The target is L-2-amino-thiazoline-4-carboxylic acid hydrolase from Eubacteriales.

Target sequence: MSSITNKASILDDEKANILRGAVGTRACWMALIYEEACKAGIGEEGEEIIRRAVRRYGQNQGADIKKALDDGNGSLDMEKFAQAFGSPVAVNAFEAEVTPEGEAKVDIEYHFCPLLKSWQDLGYDDETCMKLCDMAMEGDRNMAKGMGLGFELTDTIANGCPTCRMSFYKE

Starting minibinder: GRKSPSEILIERGKGMSKDELADLLKFYLVADDDKEKIDEINNASFDELMDILKENAAFIAVYQ

Backbone model:
Amino acid sequence: MSSITNKASILDDEKANILRGAVGTRACWMALIYEEACKAGIGEEGEEIIRRAVRRYGQNQGADIKKALDDGNGSLDMEKFAQAFGSPVAVNAFEAEVTPEGEAKVDIEYHFCPLLKSWQDLGYDDETCMKLCDMAMEGDRNMAKGMGLGFELTDTIANGCPTCRMSFYKE
Amino acid sequence: GRKSPSEILIERGKGMSKDELADLLKFYLVADDDKEKIDEINNASFDELMDILKENAAFIAVYQ
């Protein structure tokens, strides 16, 4: 019996639903690859391969974002980060709140996770959803690394929290 | 080495028509009820749309 609640409130936004579908499909691929590795008796190796791939892609995303936010003075504009990261379609798809905290920190709260929704729809139990979520978070952790920022993840829906809560911050 | 996510997106944009590029940018960057921004995008030149894509490609790529 699942203790996770992951339900969208915004059900009729065409753009958000398209984005949720795309995000959900890649989440399905990751989960099924992991499951096949487990069936083959190489689940630990499969998990590490997936984590390395997600990590590399995330770090490349972070490097791209750092380059895009470069103001010519070597400082990252965290308000620009928050505004661009919290685009209208992304906010609706994840039911997100993206909030700058001064010049050094951006807080992100997701009220719905399309990746987790896809894993739940595939029928994975709570323990597996927690693992898959942590594997996907290699992307966010390493996006922060690629930007040269710290990263904090305090809550996830996959662990039974009401929302996902994370922060990108200057150290 | 392999191209970054934003480099891929920018290269794809170069191959789009003006209308396809405008639709991409409106999808990711413009709220459905923001008539002013929709009109700005719809009336922009291809070069102006490519400038917008280059400025935002890293963030668009996060959600693809």
């Amino acid at each position: 019996m699942s203790s996770i609640t992951n339900k969208a409130s915004i059900l009729d936004d065409e753009k958000a639903n398209i984005l949720r579908g795309a995000v959900g499909t890649r989440a399905c691929w990751m989960a099924l690859i992991y499951e096949e590795a487990c069936k083959a008796g190489i689940g630990e190796e499969g998990e590490e391969i997936i984590r390395r791939a997600v990590r590399r892609y995330g770090q490349n995303q972070g490097a791209d974002i750092k380059k895009a936010l470069d103001d010519g003075n070597g400082s990252l504009d965290m308000e620009k980060f928050a505004q661009a990261f919290g685009s209208p379609v992304a906010v609706n798809a994840f039911e997100a709140e993206v909030t700058p905290e001064g010049e050094a920190k951006v807080d992100i709260e997701y009220h719905f996770c399309p990746l987790l929704k896809s894993w739940q729809d595939l029928g994975y139990d709570d323990e597996t959803c927690m693992k898959l979520c942590d594997m996907a978070m290699e992307g966010d952790r390493n996006m922060a690394k690629g930007m040269g920022l710290g990263f904090e993840l305090t809550d996830t829906i996959a662990n039974g929290c009401p929302t996902c809560r994370m922060s990108f911050y200057k150290e | 080495g392999r191209k970054s996510p934003s480099e891929i997106l920018i290269e794809r944009g170069k191959g789009m028509s003006k209308d396809e590029l405008a639709d991409l940018l409106k999808f990711y960057l413009v709220a459905d009820d923001d008539k002013e921004k929709i009109d700005e995008i719809n009336n922009a030149s291809f070069d102006e749309l490519m400038d917008i894509l280059k400025e935002n490609a890293a963030f668009i790529a996060v959600y693809q």

All structures and binding effects described here were predicted by computation, not measured.

Tyr28Ile lowered the predicted affinity relative to the starting design, which remained the incumbent. In the binder's second helix, Tyr28 had made a backbone hydrogen bond to the target's Ser87. Isoleucine only grazed Ser87 and Val89, and neighbouring binder residue Phe27 lost contact with Val89. A side chain that branches so near the backbone may have seated this stretch less well.

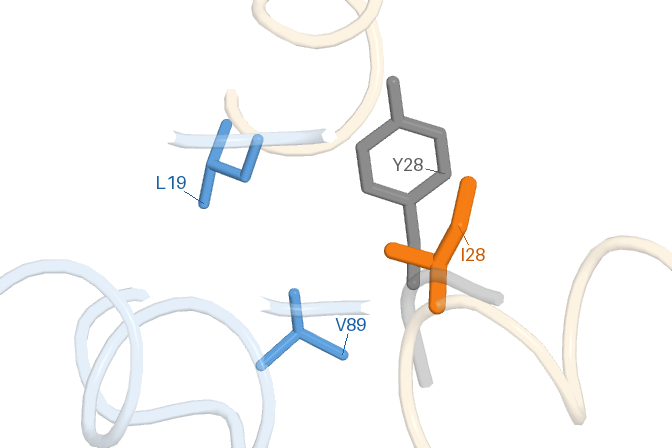
Tyr28Ile beside the target's Leu19 and Val89, with the old side chain in gray, the new one in orange and target residues in blue. In every panel, a dashed line is a polar contact in that particular model; only those that persist from model to model count as bonds in the text.

Grafting Leu29Met onto the incumbent left its modelled grip about the same. Both side chains only brushed the target's Pro88, so exchanging one hydrophobic residue for another here changed little at the interface.

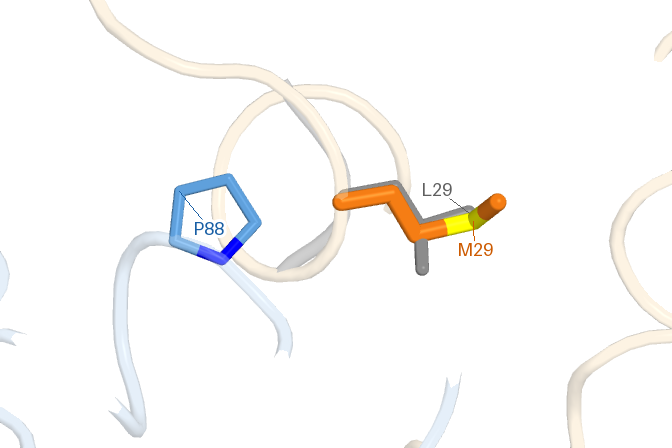
Leu29Met beside the target's Pro88.

Relative to the incumbent, Tyr63Asn did not appreciably alter the predicted association. Tyr63, in the binder's fourth helix, had rested against the target's Leu19, Ala90 and Phe94 and hydrogen-bonded to the backbone of Phe85. The smaller asparagine kept only faint contacts, and the structure does not explain why that cost so little.

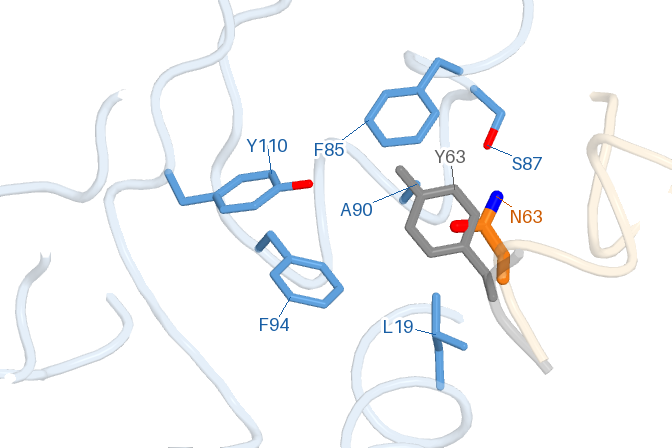
Tyr63Asn among the target's Leu19, Phe85, Ser87, Ala90 and Phe94.

With Lys26Glu + Val62Ile, the binder was predicted to grip about as well as before. Position 26, in the second helix, kept its backbone hydrogen bond to the target's Lys15 despite the charge reversal. In the fourth helix, where valine had made only glancing contacts, Ile62 leaned on the target's Phe85 and made a backbone hydrogen bond to Arg26. The binder's Tyr63 lost its bond to Phe85, so gains and losses may have cancelled.

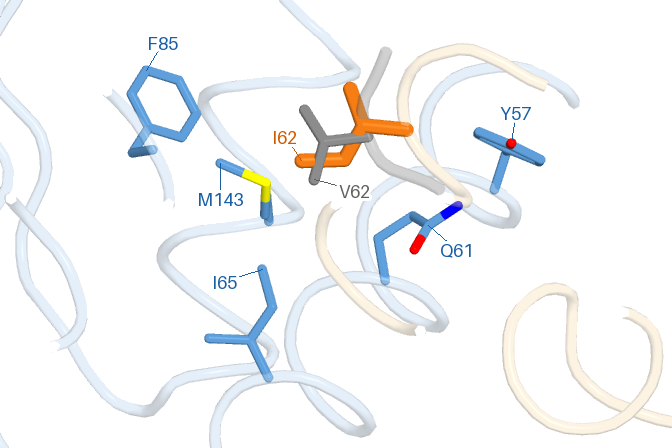
Val62Ile near the target's Tyr57, Gln61, Ile65, Phe85 and Met143.

Computed binding dropped with Pro5Ala + Asp32Ile. In the first helix, alanine gave up most of proline's contact with the target's Tyr57 and Asn60. In the loop after the second helix, isoleucine could not replace the salt bridge from Asp32 to the target's Lys15. Either loss could have been responsible.

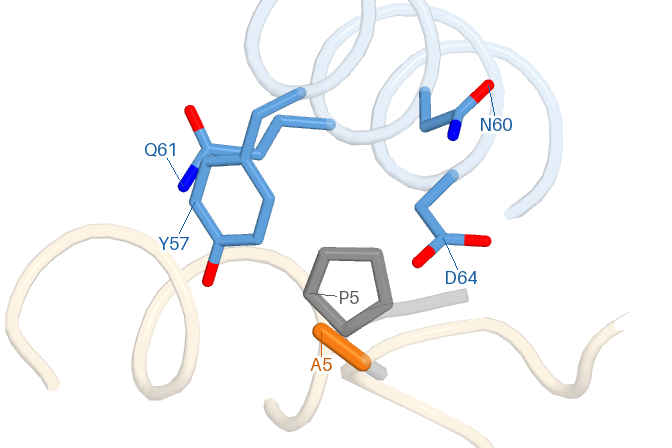
Pro5Ala near the target's Tyr57, Asn60, Gln61 and Asp64.

With Lys26Gln in place, predicted binding stayed level. The hydrogen bond to the target's Lys15 survived again, as one might expect of a contact made by the backbone.

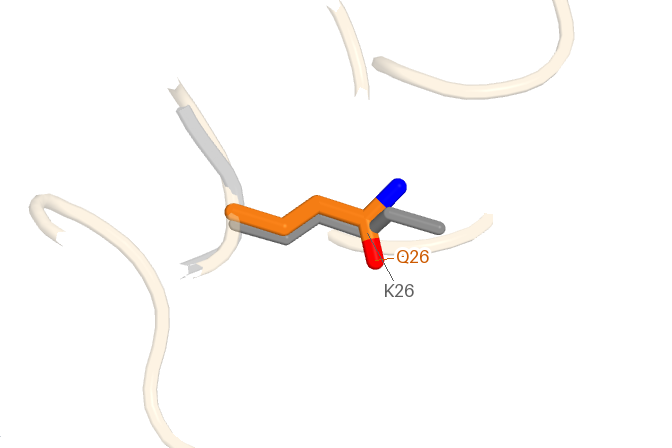
Lys26Gln, with no target residue close enough to be drawn.

Ser6Ala + Asp32Arg diminished the computed affinity. In the first helix, Ala6 stayed against the target's Asp64 and kept the backbone hydrogen bond, but lost the one from serine's hydroxyl. Arg32 replaced the salt bridge to the target's Lys15 with fleeting contacts to Asp12 and Asp13. Two polar interactions went at once, so their costs could not be separated.

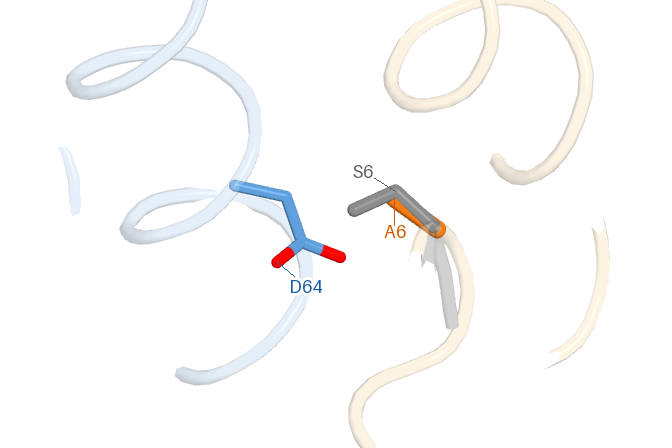
Ser6Ala beside the target's Asp64.

Introducing Phe59Lys greatly loosened the predicted grip. From the fourth helix, Phe59 had nestled among the target's Ile65, Leu69, Phe81, Ala84 and Phe85. With lysine, the binder could not be placed reliably at all, probably because this greasy pocket suits a ring and offers nothing to offset a buried charge.

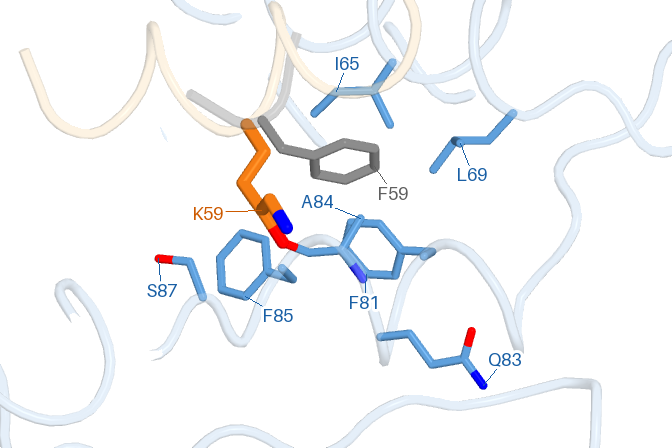
Phe59Lys among the target's Ile65, Leu69, Phe81, Ala84 and Phe85.

Compared with the incumbent, Phe27Ala sharply weakened the modelled association. This ring in the second helix had covered the target's Lys15, Ile18 and Val89. Cutting it back to a methyl group left the binding mode uncertain, suggesting that it served as another hydrophobic anchor.

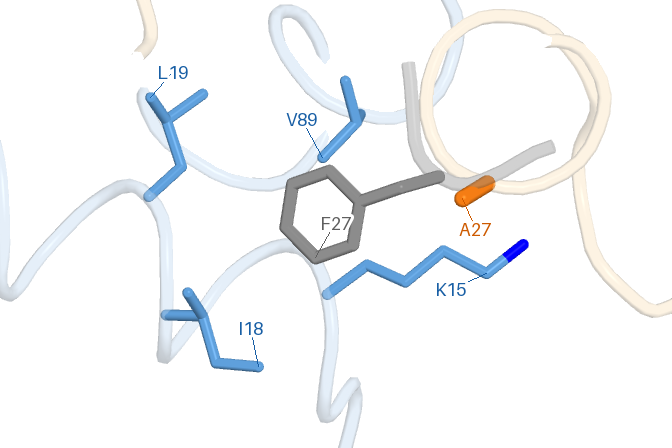
Phe27Ala near the target's Lys15, Ile18, Leu19 and Val89.

With Asp32Phe, the binder was predicted to hold the target less well. Phenylalanine merely skimmed the target's Lys15, and the salt bridge was gone. Aspartate had also sat near the target's like-charged Asp13, but a polar partner for the lysine apparently mattered more than relieving that repulsion.

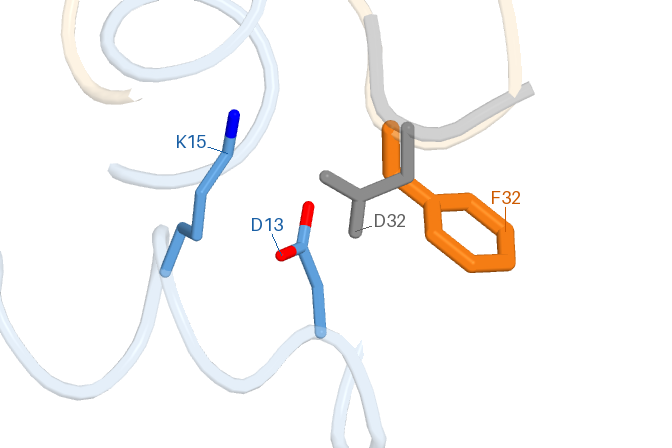
Asp32Phe near the target's Asp13 and Lys15.

Expected binding dropped with Lys26Ala + Ala31Tyr. Ala26 retained the backbone bond to the target's Lys15, and in the loop Tyr31 lay against the target's Pro88, as alanine had. The contacts do not account for the decline. The earlier tolerance at position 26 casts suspicion on the bulky tyrosine, but neither mutation was tested alone.

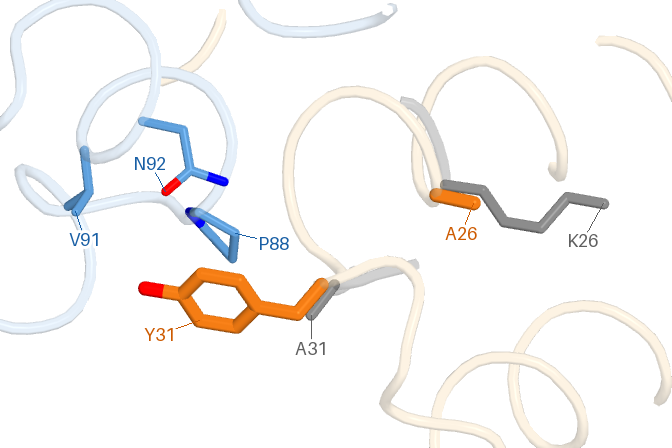
Ala31Tyr and Lys26Ala, with the target's Pro88, Val91 and Asn92.

With Tyr63Phe in place, modelled binding held steady. The ring still met the target's Leu19 and Ala90, and now touched Phe85 without hydrogen-bonding to it. As with asparagine, the tyrosine hydroxyl appeared dispensable.

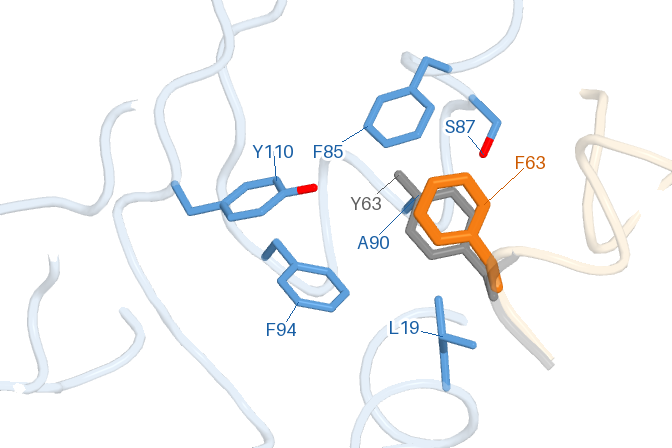
Tyr63Phe among the target's Leu19, Phe85, Ala90 and Phe94.

Pro5Met + Ala31Ser retained roughly the incumbent's predicted affinity. Methionine preserved the contact with the target's Tyr57, though not Asn60, and the small serine still fitted against Pro88. The binder's Ser6 lost its backbone bond to the target's Asp64 with no evident net penalty. None of the variants so far had displaced the starting design.

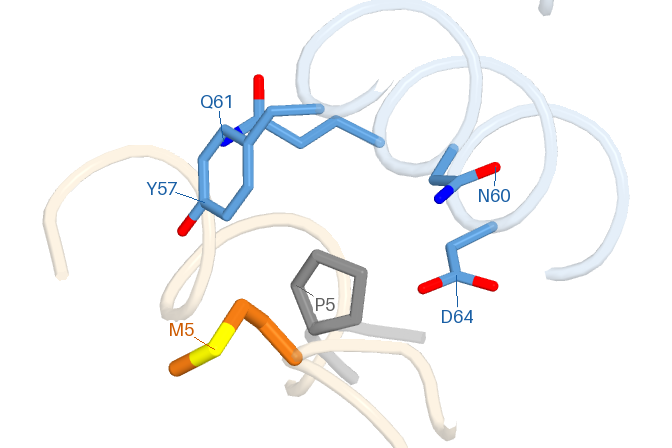
Pro5Met near the target's Tyr57, Asn60, Gln61 and Asp64.

Grafting Ser4Thr + Ser45Thr onto the incumbent greatly improved its predicted grip, and this variant became the new incumbent. Just before the first helix, Thr4 kept serine's hydrogen bond to the target's Asp64 and, with its extra methyl group, also pressed against Asn60 and Asp64. The binder's Pro5 and Ser6 shed some contacts, while its Glu55 reached the target's Leu69 and its Ala58 made a backbone bond to Gln61. Loop position 45 had no lasting contact with the target either way. Thr4 is therefore the likelier contributor, although the mutations were never separated.

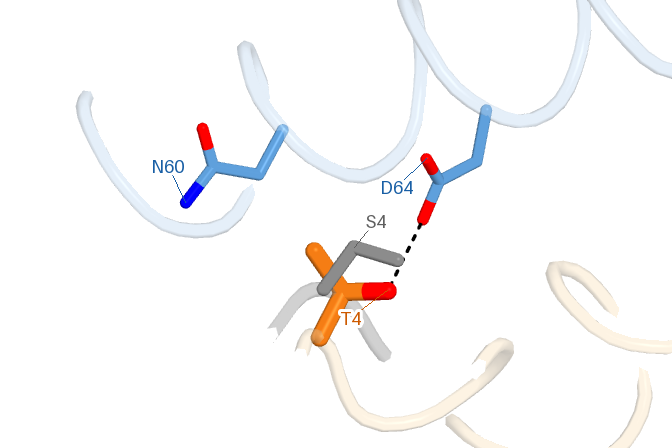
Ser4Thr beside the target's Asn60 and Asp64.

Relative to this incumbent, Phe27Asp + Tyr63Met severely weakened the computed association. Asp27 lost the ring's close contact with the target's Lys15 and Ile18, along with a backbone bond to Lys15. Met63 still touched the target's Leu19 but not Val23, which tyrosine reached in this background. The earlier alanine result suggests that losing Phe27 could have been enough, though methionine may have added to the damage.

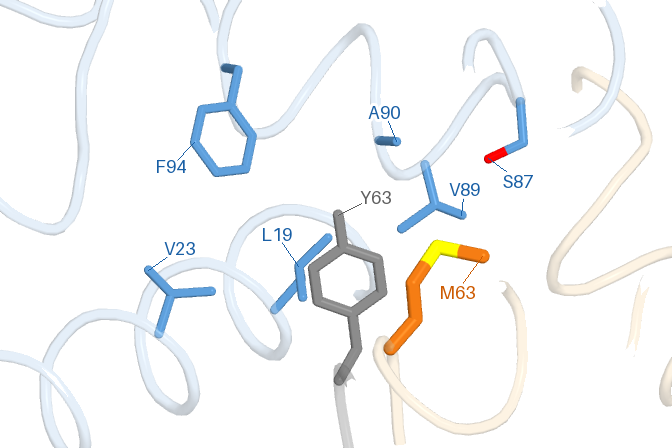
Tyr63Met near the target's Leu19, Val23, Ala90 and Phe94.

With Val62Met, the binder was predicted to grip better, and the mutation was carried forward alongside both threonines. The incumbent's valine had touched the target's Tyr57. Methionine kept the backbone bond to the target's Arg26 and settled against Gln61 and Phe85 instead. Its longer, flexible chain plausibly filled this space better, outweighing the loss of the bond from the binder's Ala58 to the target's Gln61.

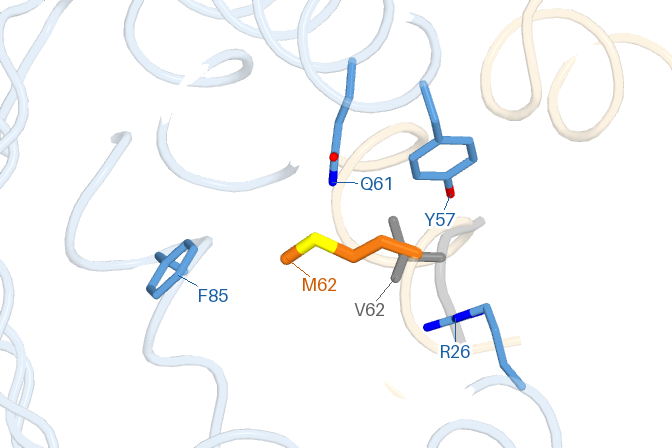
Val62Met among the target's Arg26, Tyr57, Gln61 and Phe85.

Predicted binding stayed level with Asp32Asn, so the incumbent kept its aspartate. A hydrogen bond to the target's Lys15 replaced the salt bridge, although the binder's Phe59 and Met62 lost some packing. Set beside the phenylalanine result, this suggests that position 32 needed to accept a hydrogen bond from the lysine more than it needed a charge.

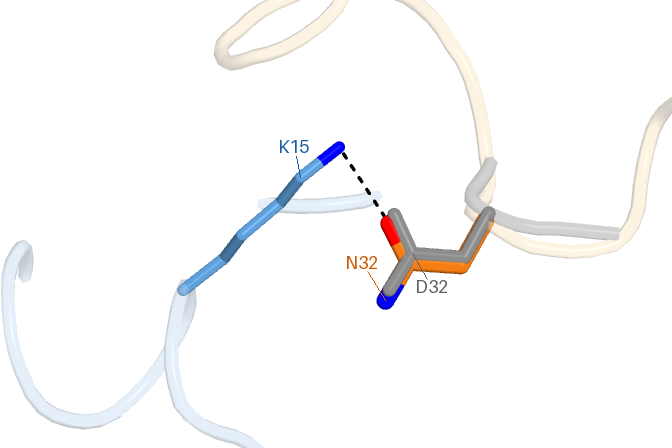
Asp32Asn beside the target's Lys15.

With Leu29Asp in place, computed binding fell steeply. Where leucine had hardly engaged the target, aspartate formed a salt bridge with Lys15, contacted Pro88 and Val89, and hydrogen-bonded to the Val89 backbone. But the binder's adjoining loop paid for it: Val30 and Asp32 lost their bonds to the target's Lys15, and Ala31 left Pro88. Since methionine had been tolerated, a hydrophobic residue here may help hold that loop in position.

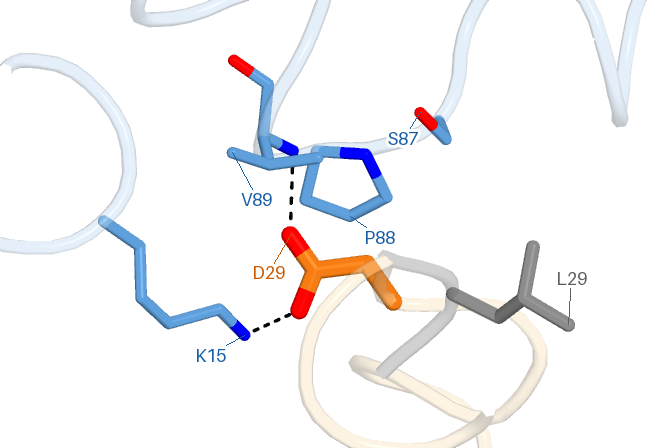
Leu29Asp near the target's Lys15, Ser87, Pro88 and Val89.

Tyr63Gln reduced the predicted affinity relative to the incumbent. Glutamine kept contact with the target's Leu19 but not Ala90 or Phe94, and the binder's Met62 shifted from the target's Phe85 to Met143. Lost packing alone is an incomplete explanation, because asparagine had been tolerated in the starting design. The ring may have mattered more once Met62 sat beside it.

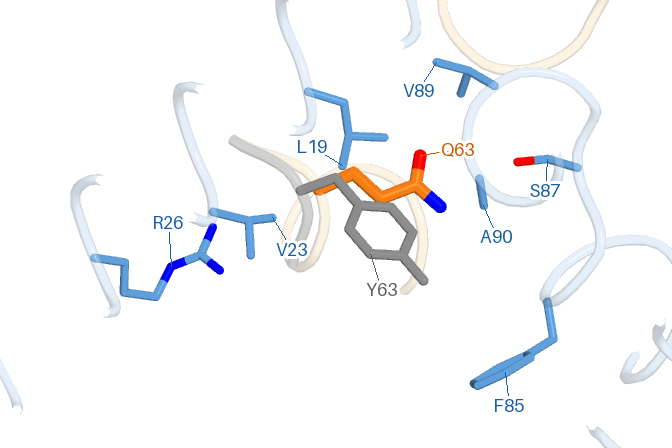
Tyr63Gln near the target's Leu19, Val23, Phe85 and Ala90.

The best design overall carried Ser4Thr + Ser45Thr + Val62Met and was predicted to bind far better than the starting one, with a confidently modelled interface.

Final sequence: GRKTPSEILIERGKGMSKDELADLLKFYLVADDDKEKIDEINNATFDELMDILKENAAFIAMYQ

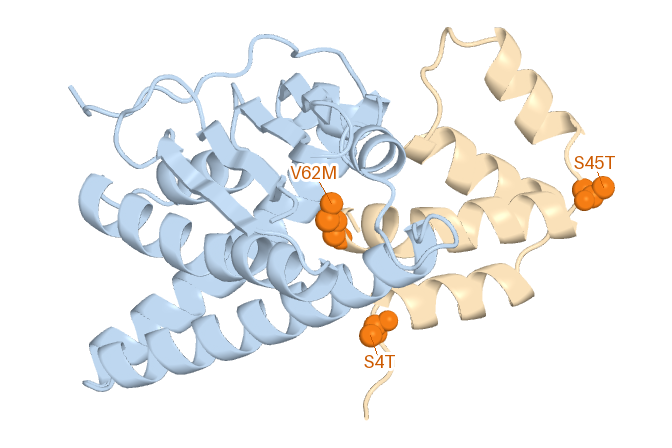
The final complex, with the target in pale blue, the binder in pale orange and the side chains that differ from the start as orange spheres.

For this target, the predictions favored two large hydrophobic anchors on the binder: Phe59 in the pocket lined by the target's Ile65, Leu69, Phe81, Ala84 and Phe85, and Phe27 against its Lys15 and Ile18. Around them, they favored methionine at binder position 62 to reach the target's Gln61 and Phe85, and threonine at 4, tested only with Thr45, to meet its Asn60 and Asp64. Aspartate or asparagine at binder position 32 suited the target's Lys15. An aromatic ring was the safest choice at 63, while 26 worked through its backbone and accepted different polar side chains.

The predictions argued against removing either anchor ring, putting isoleucine in place of Tyr28, or leaving the target's Lys15 without a polar partner at binder position 32. They also favored keeping position 29 hydrophobic, since aspartate there made new contacts at the expense of those already holding the neighbouring loop to the target.